# Fitting a nanobody to the helical face of FliS

The surface covered by this nanobody was largely helical. It combined an acidic stretch, a patch of mostly small or polar side chains and, from further along the chain, a mixture of basic and hydrophobic residues. It belonged to FliS, a flagellar export chaperone from Gammaproteobacteria.

The target sequence: MFTDDNPLTAYQHNAGAARIASASPQQLVVILLDHLLDELDCIESHIATRQLNSKGDSISKCLEILHVLDASLDIQNGGALAENLHQLYDFCCRRLLDANLRNQVAPLAEVRRVIIPLKEGWEGTRG

The starting nanobody: ELQLVESGGGLVQAGGSLTVSCAASGFVSNISLMHWSRQAPGKERELVATINRRGNLVYADTVKGRFTISRDNAKNTLYLQMNSLKPEDTAMYYCARRPRTPNLYEYWGQGTQVTVSG

Computed backbone of the complex, before any changes:
Amino acid sequence: MFTDDNPLTAYQHNAGAARIASASPQQLVVILLDHLLDELDCIESHIATRQLNSKGDSISKCLEILHVLDASLDIQNGGALAENLHQLYDFCCRRLLDANLRNQVAPLAEVRRVIIPLKEGWEGTRG
Amino acid sequence: ELQLVESGGGLVQAGGSLTVSCAASGFVSNISLMHWSRQAPGKERELVATINRRGNLVYADTVKGRFTISRDNAKNTLYLQMNSLKPEDTAMYYCARRPRTPNLYEYWGQGTQVTVSG
């Protein structure tokens, strides 16, 4: 169970977005996953236009989102699910770093293949 | 199925302005990225401008400050306003949309020709 002091709540407060001010912890996860997917589009566009400084900025934003998601996990009480999520987030970070190093889009597709089903799973818990 | 139709191309003098548009018909949910690309004769297609779901914009260096991508979600239409046109901007201009949950490929329009003389 999430508390008011967890990293998701801190992200919501620091972002200052009125739209997410009333979001549940589950809704915050979906919002963060959507932001991640949108920022992946930016990375791809920056690679395609050879704008390597802007690409690095977008990579950093994606890594920040993944770190917030990872820090919100209750590893001690979340069992295999929390550990599996940690491993998935870590995998995505490594693929992002590889995309950044090699200026390639293929690792971004691997990240999408993880993140899209994860987001759809969280959306099902809302309904 | 989603279909994209570009319009507004034509002949324009160097230094002039032109706006091309891309109307979408049909529906596909979860569009994550919309963009304009162009292809000059004998050259590879190149990305010109993108706008994603959140409204983040990326422009090719060759068009920054001269071109503006925008969208009207109510009309389901994507625009590219082109100012200070140069002969080098002569190309077939294509709009495209990428679904977030892809079936491998983006949806593309048929293109509209922009020719800059002078």

Every structure and binding outcome here was computed, and none was measured. Residues are numbered sequentially along each chain, not by an antibody scheme.

In the starting model, the binder's CDR2 lay against the target from Asp34 to Gln51, while arginines from CDR2 and CDR3 met the target's acidic side chains. Each candidate was made from the best design so far, which we will call the reference, and compared with it.

## 1. Phenylalanine in place of Arg100

With phenylalanine in place of Arg100 in CDR3, the predicted verdict was strongly detrimental. The arginine had formed salt bridges with the target's Asp34 and Asp38 and rested against Leu37 and Ile116, although it also lay near the like charge of Lys119. The candidate could not be placed reliably on FliS. Phenylalanine offers hydrophobic surface but cannot pair with a carboxylate, so the lost charge was a likely cause.

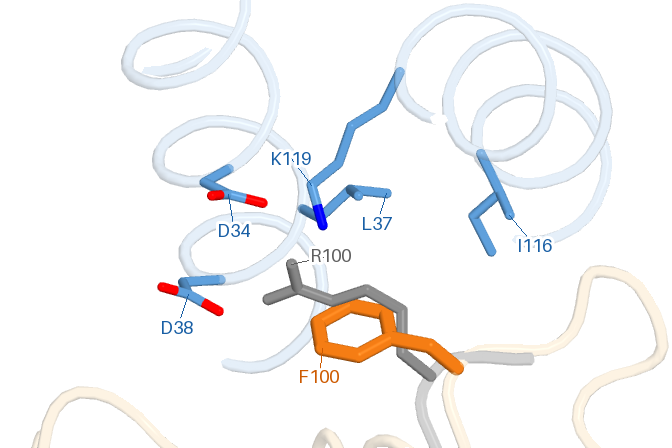
Phenylalanine (orange) in place of Arg100 (gray), with the target's Asp34, Leu37, Asp38, Ile116 and Lys119 in blue. In every panel, a dashed line is a polar contact in that particular model; some don't hold up in repeat predictions, and the text doesn't count them.

## 2. Glycine in place of Asn56

With glycine in place of Asn56, the nanobody was predicted to bind far worse. This CDR2 asparagine had leaned on the target's Cys42, and without it no dependable pose emerged. Glycine removes the side chain and frees the backbone, and either effect may have unsettled the loop.

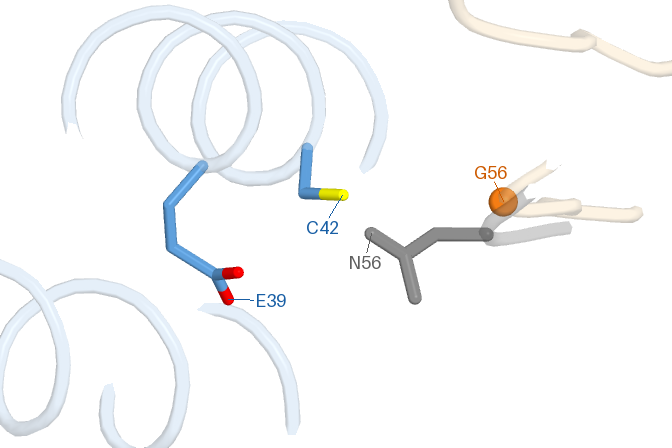
Glycine in place of Asn56, near the target's Glu39 and Cys42.

## 3. Aspartate in place of Leu33

The candidate with aspartate in place of Leu33 performed far worse than the reference in the predictions. The CDR1 leucine had sat against the target's Asp41, whereas the mutant's position on FliS was uncertain. The mutation probably set one carboxylate against another while also giving up packing.

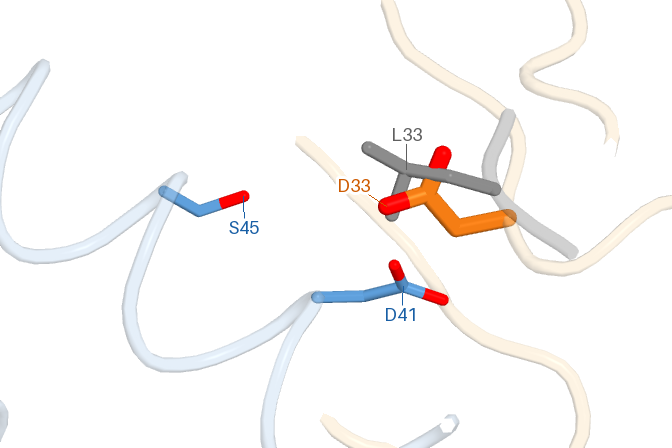
Aspartate in place of Leu33, beside the target's Asp41 and Ser45.

## 4. Serine in place of Tyr59

There was reason to expect weaker binding with serine in place of Tyr59. This CDR2 tyrosine had hydrogen-bonded to the target's Gln51 through its backbone. Serine could do the same, so that contact did not explain why the candidate lacked a convincing pose. Perhaps the ring had supported the nanobody's own structure.

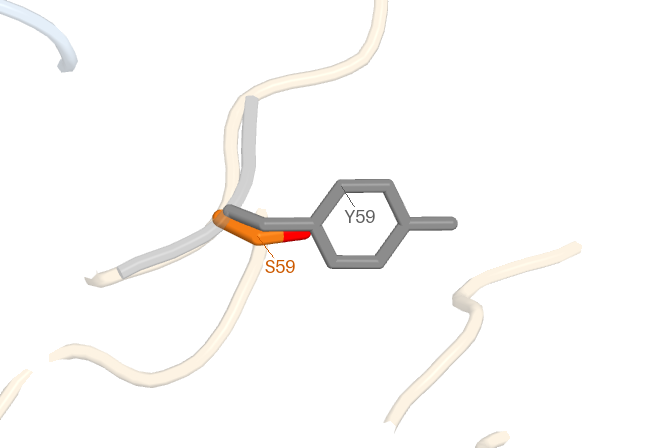
Serine in place of Tyr59, with no target residue near enough to be drawn.

## 5. Tyrosine in place of Val58, isoleucine in place of Arg100

Tyrosine in place of Val58, together with isoleucine in place of Arg100, was computed to be highly detrimental. The CDR2 valine had fitted against the target's Ser45 and His46, and the arginine had paired with its Asp34 and Asp38. No trustworthy complex was found. Crowding, lost charge or both could have been responsible.

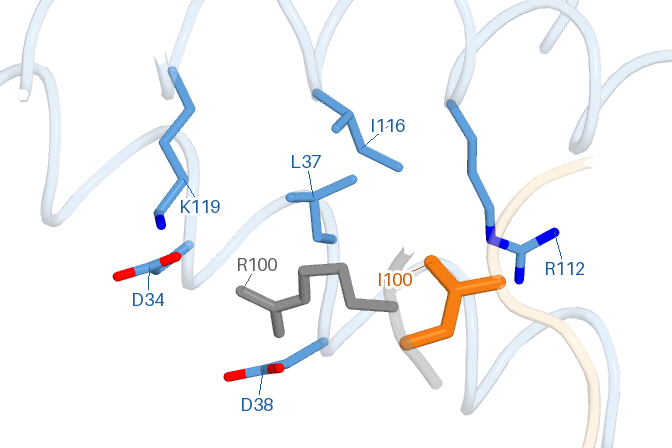
Isoleucine in place of Arg100, laid onto the earlier design's pose, with target residues including Asp34, Leu37, Asp38 and Ile116.

## 6. Leucine in place of Arg100

With leucine in place of Arg100, modelled binding was much poorer. Leucine might have suited the target's Leu37 and Ile116, but it could not replace the salt bridges to Asp34 and Asp38, and the docking became uncertain. An aromatic and an aliphatic replacement had now each lost on their own, suggesting that hydrophobic contact was not enough here.

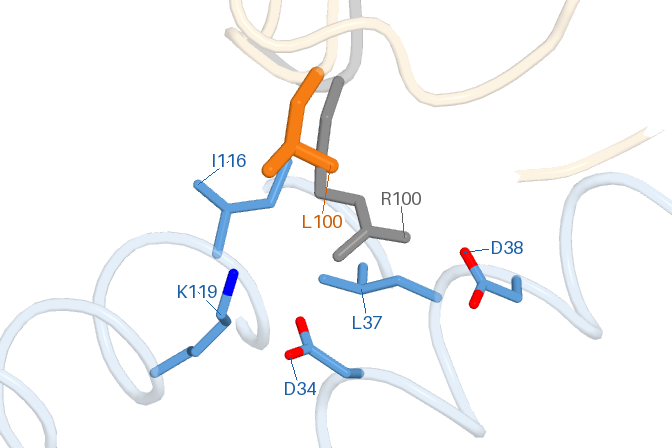
Leucine in place of Arg100, among the target's Asp34, Leu37, Asp38, Ile116 and Lys119.

## 7. Asparagine in place of Ser32, glutamate in place of Leu33

With asparagine in place of Ser32 and glutamate in place of Leu33, the candidate was predicted to fall far behind the reference. In CDR1, the serine had only grazed the target's Asp41, while the leucine had pressed against it. The mutant gave no reliable pose. Repulsion from Asp41 would fit both acids tried at position 33, though the asparagine might have contributed.

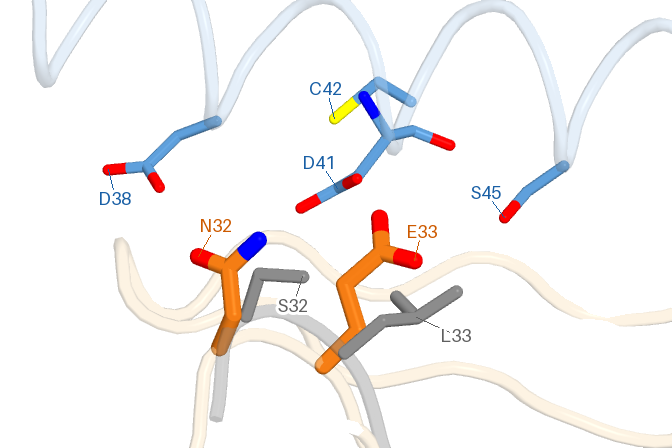
Asparagine in place of Ser32 and glutamate in place of Leu33, laid onto the earlier design's pose, near the target's Asp38, Asp41, Cys42 and Ser45.

## 8. Valine in place of Pro102

Valine in place of Pro102 gave reason to expect stronger binding. The CDR3 proline had made no lasting contact with FliS, but valine settled against the target's Arg113 and Ile116. The binder's Leu104 also came to rest on the target's Arg112. A small branched side chain suits isoleucine and the aliphatic stem of arginine, and removing proline may have let the loop adjust. This candidate became the reference.

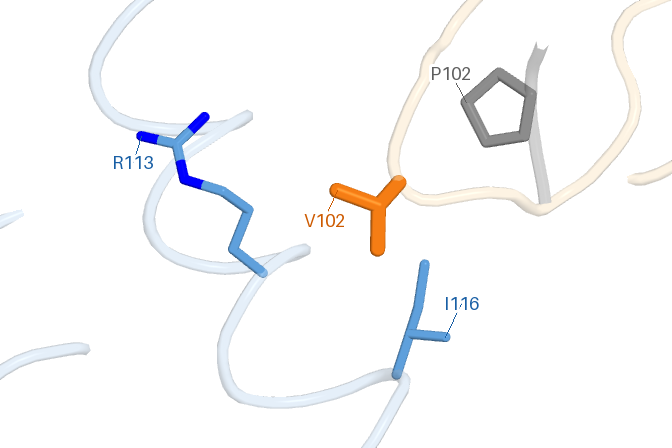
Valine in place of Pro102, with the old binder laid onto the new pose, beside the target's Arg113 and Ile116.

## 9. Glutamate in place of Leu104

For glutamate in place of Leu104, the computed verdict was beneficial. Leucine had simply lain against the target's Arg112, whereas glutamate formed a salt bridge with it and touched Ala109. The binder's Val102 also gained contact with the target's Pro117. This part of CDR3 faced a basic patch, which probably explained why an acid was welcome. The mutation was carried forward with Val102.

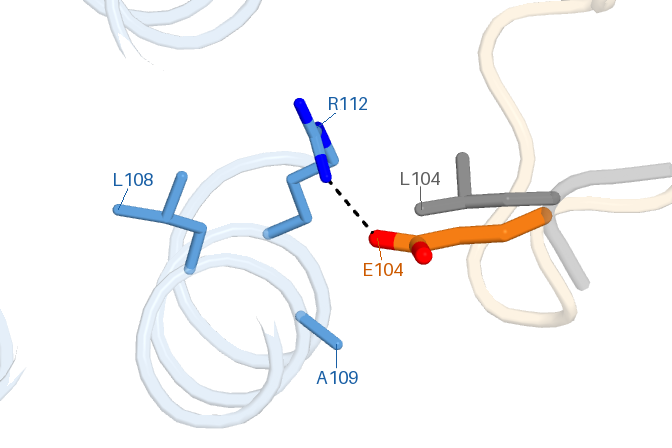
Glutamate in place of Leu104, with the target's Leu108, Ala109 and Arg112.

## 10. Isoleucine in place of Val58

With isoleucine in place of Val58, the nanobody was expected to bind worse. Isoleucine kept the contacts with the target's Ser45 and His46 and added Cys42, while the binder's Ser32 gained a hydrogen bond to the target's Asp41. However, the binder's Thr50 and Asn52 lost their hydrogen bonds to the target's Ser45 and Asp38 backbone, respectively. The extra bulk may have nudged CDR2 out of register, and valine stayed.

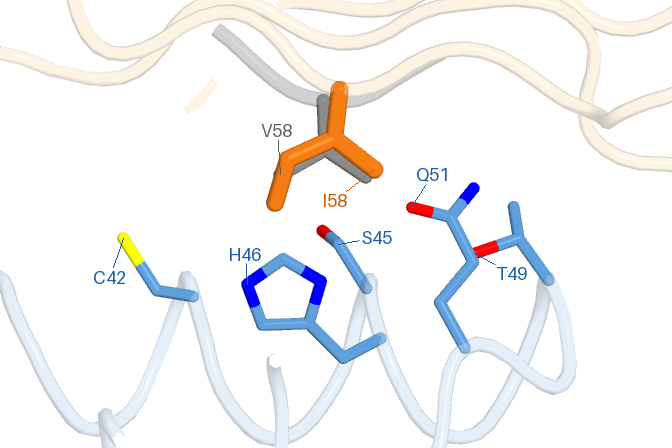
Isoleucine in place of Val58, facing the target's Cys42, Ser45, His46, Thr49 and Gln51.

## 11. Serine in place of Met34, phenylalanine in place of Tyr105

The candidate with serine in place of Met34 and phenylalanine in place of Tyr105 outperformed the reference in the predictions. Neither binder position, in CDR1 and CDR3 respectively, touched FliS consistently before or after. The binder's Ser32 did gain a hydrogen bond to the target's Asp41, hinting at an indirect effect on loop shape. Neither mutation could be credited alone, and both entered the reference.

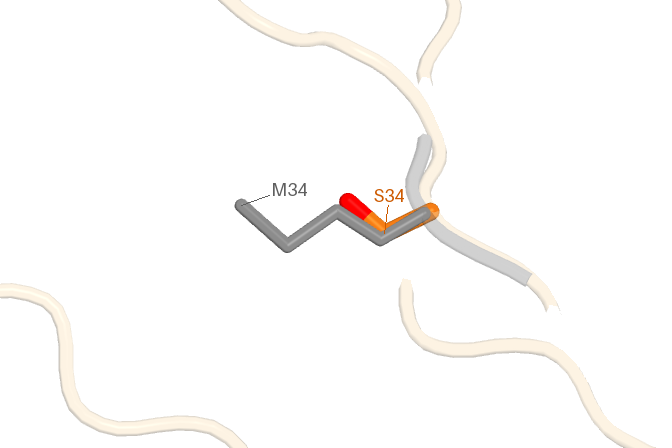
Serine in place of the binder's Met34, with no target residue near enough to be drawn.

## 12. Tryptophan in place of Glu104

There was reason to expect far weaker binding with tryptophan in place of Glu104. The salt bridge to the target's Arg112 and the packing on Ala109 disappeared, and tryptophan merely brushed the target's Glu44. The binder's Ser32 and Arg100 lost their bonds to the target's Asp41, and framework Leu47 parted from the target's Ala48. The bulky, neutral ring seemed to disturb the interface well beyond its own site.

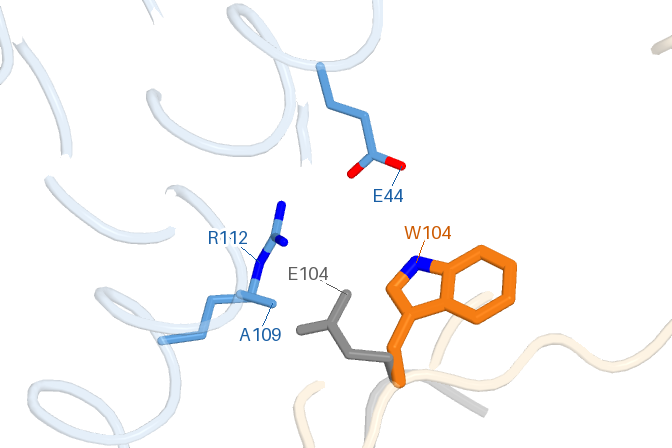
Tryptophan in place of Glu104, with the target's Glu44, Ala109 and Arg112.

## 13. Tryptophan in place of Arg54

Tryptophan in place of Arg54 was predicted to be severely detrimental. In the reference, this CDR2 arginine lay against the target's His35 and formed a salt bridge with Asp38. With tryptophan there was no credible docked arrangement, plausibly because a rigid, uncharged ring could not satisfy that acid.

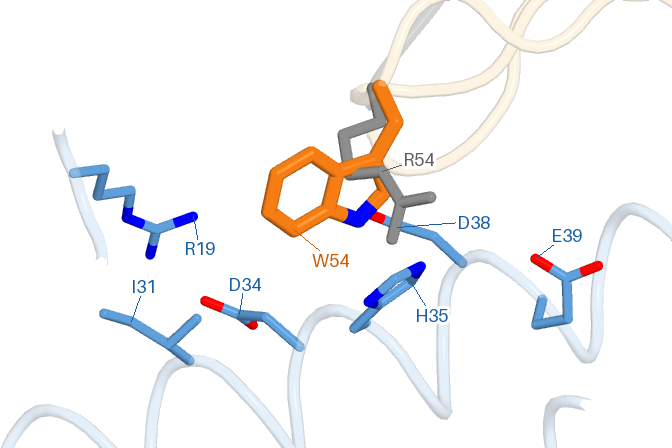
Tryptophan in place of Arg54, with target residues including Asp34, His35, Asp38 and Glu39.

## 14. Histidine in place of Arg54

With histidine in place of Arg54, predicted binding was far worse. Histidine still reached the target's His35 and Asp38, but the salt bridge became a hydrogen bond. Although the binder's Arg53 gained a salt bridge to the target's Asp34, its Thr50 lost hold of the target's Ser45, and its Asn52 lost the bond to the Asp38 backbone. Both replacements pointed to a need for arginine's charge and reach.

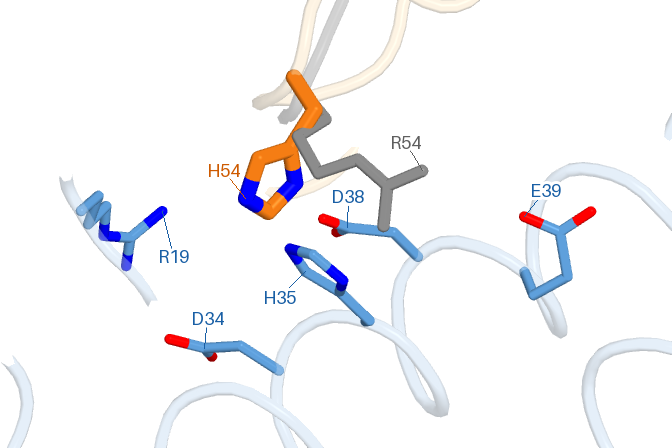
Histidine in place of Arg54, near the target's Arg19, Asp34, His35, Asp38 and Glu39.

## 15. Lysine in place of Val58

Modelled against FliS, the candidate with lysine in place of Val58 fared much worse than the reference. Valine's fit against the target's Ser45 and His46 gave way to an unresolved pose. A long, charged side chain probably had too little room there.

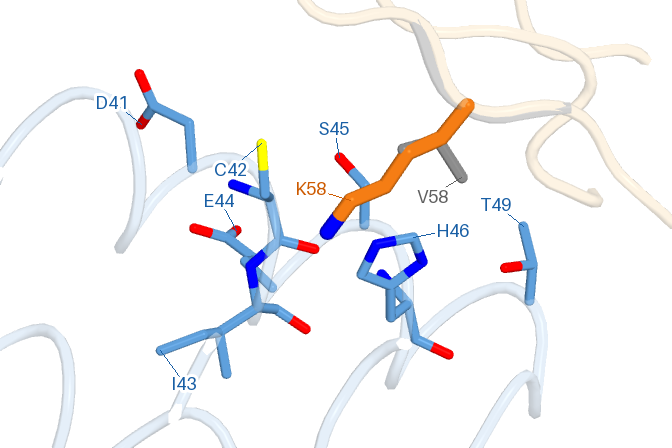
Lysine in place of Val58, laid onto the earlier design's pose, with target residues including Cys42, Ser45, His46 and Thr49.

## 16. Isoleucine in place of Val58, on the updated reference

Isoleucine in place of Val58, now alongside the binder's Ser34 and Phe105, was expected to weaken binding greatly. It again added the target's Cys42 to its contacts with Ser45 and His46, and the binder's Arg53 gained a salt bridge to the target's Asp34. This time the target's Asp41 lost its hydrogen bond from the binder's Ser32 and its packing with Asn52. In both backgrounds, a local gain apparently cost contacts elsewhere.

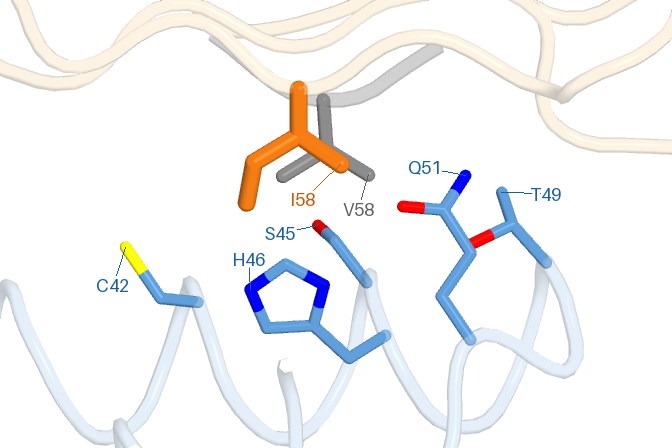
Isoleucine in place of Val58, beside the target's Cys42, Ser45, His46, Thr49 and Gln51.

## 17. Alanine in place of Ser32, leucine in place of Val102

For alanine in place of Ser32 with leucine in place of Val102, the predicted verdict was detrimental. Leucine touched the same target residues as valine: Arg113, Ile116 and Pro117. Alanine, lacking a hydroxyl, lost the hydrogen bond to the target's Asp41 and only skimmed it, and the binder's Asn52 also lost its packing there. Those losses offered a plausible explanation, but the mutations were not tested separately.

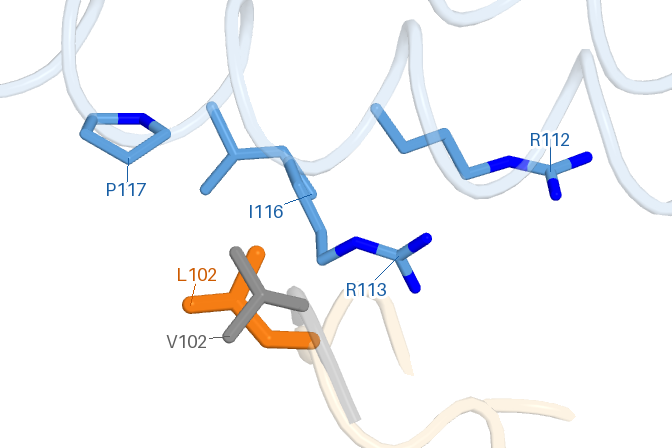
Leucine in place of Val102, against the target's Arg112, Arg113, Ile116 and Pro117.

## What FliS asked of a binder

The best design was candidate 11, predicted to bind far better than the start. It carried serine in place of Met34, valine in place of Pro102, glutamate in place of Leu104 and phenylalanine in place of Tyr105, and its interface was modelled with confidence.

Its sequence: ELQLVESGGGLVQAGGSLTVSCAASGFVSNISLSHWSRQAPGKERELVATINRRGNLVYADTVKGRFTISRDNAKNTLYLQMNSLKPEDTAMYYCARRPRTVNEFEYWGQGTQVTVSG

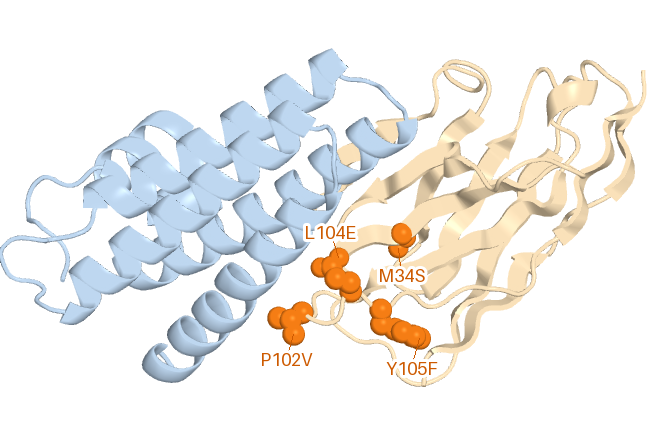
The final complex, with FliS in pale blue, the nanobody in pale orange and the side chains that differ from the start as orange spheres.

Above all, the predictions favored matching charge patch by patch. Arginines at binder positions 53, 54, 98 and 100 served the target's acidic stretch of Asp34, Asp38, Asp41 and Glu44, and every replacement tried at 54 or 100 fared far worse. Opposite the target's Arg112, they favored glutamate at 104, with valine at 102 covering the target's Arg113, Ile116 and Pro117.

Elsewhere they favored a close fit in the binder: a hydroxyl at 32 and leucine at 33 against the target's Asp41, asparagine at 56 against its Cys42, and compact valine at 58 against its Ser45 and His46. The binder's Tyr59 and its pairing of Ser34 with Phe105 were also preferred, possibly as structural support.

The changes to avoid, by these predictions, were an acid at 33, glycine at 56, anything larger than valine at 58, and loss of charge at 54, 100 or 104. An added contact was no bargain when the hydrogen bonds around it gave way.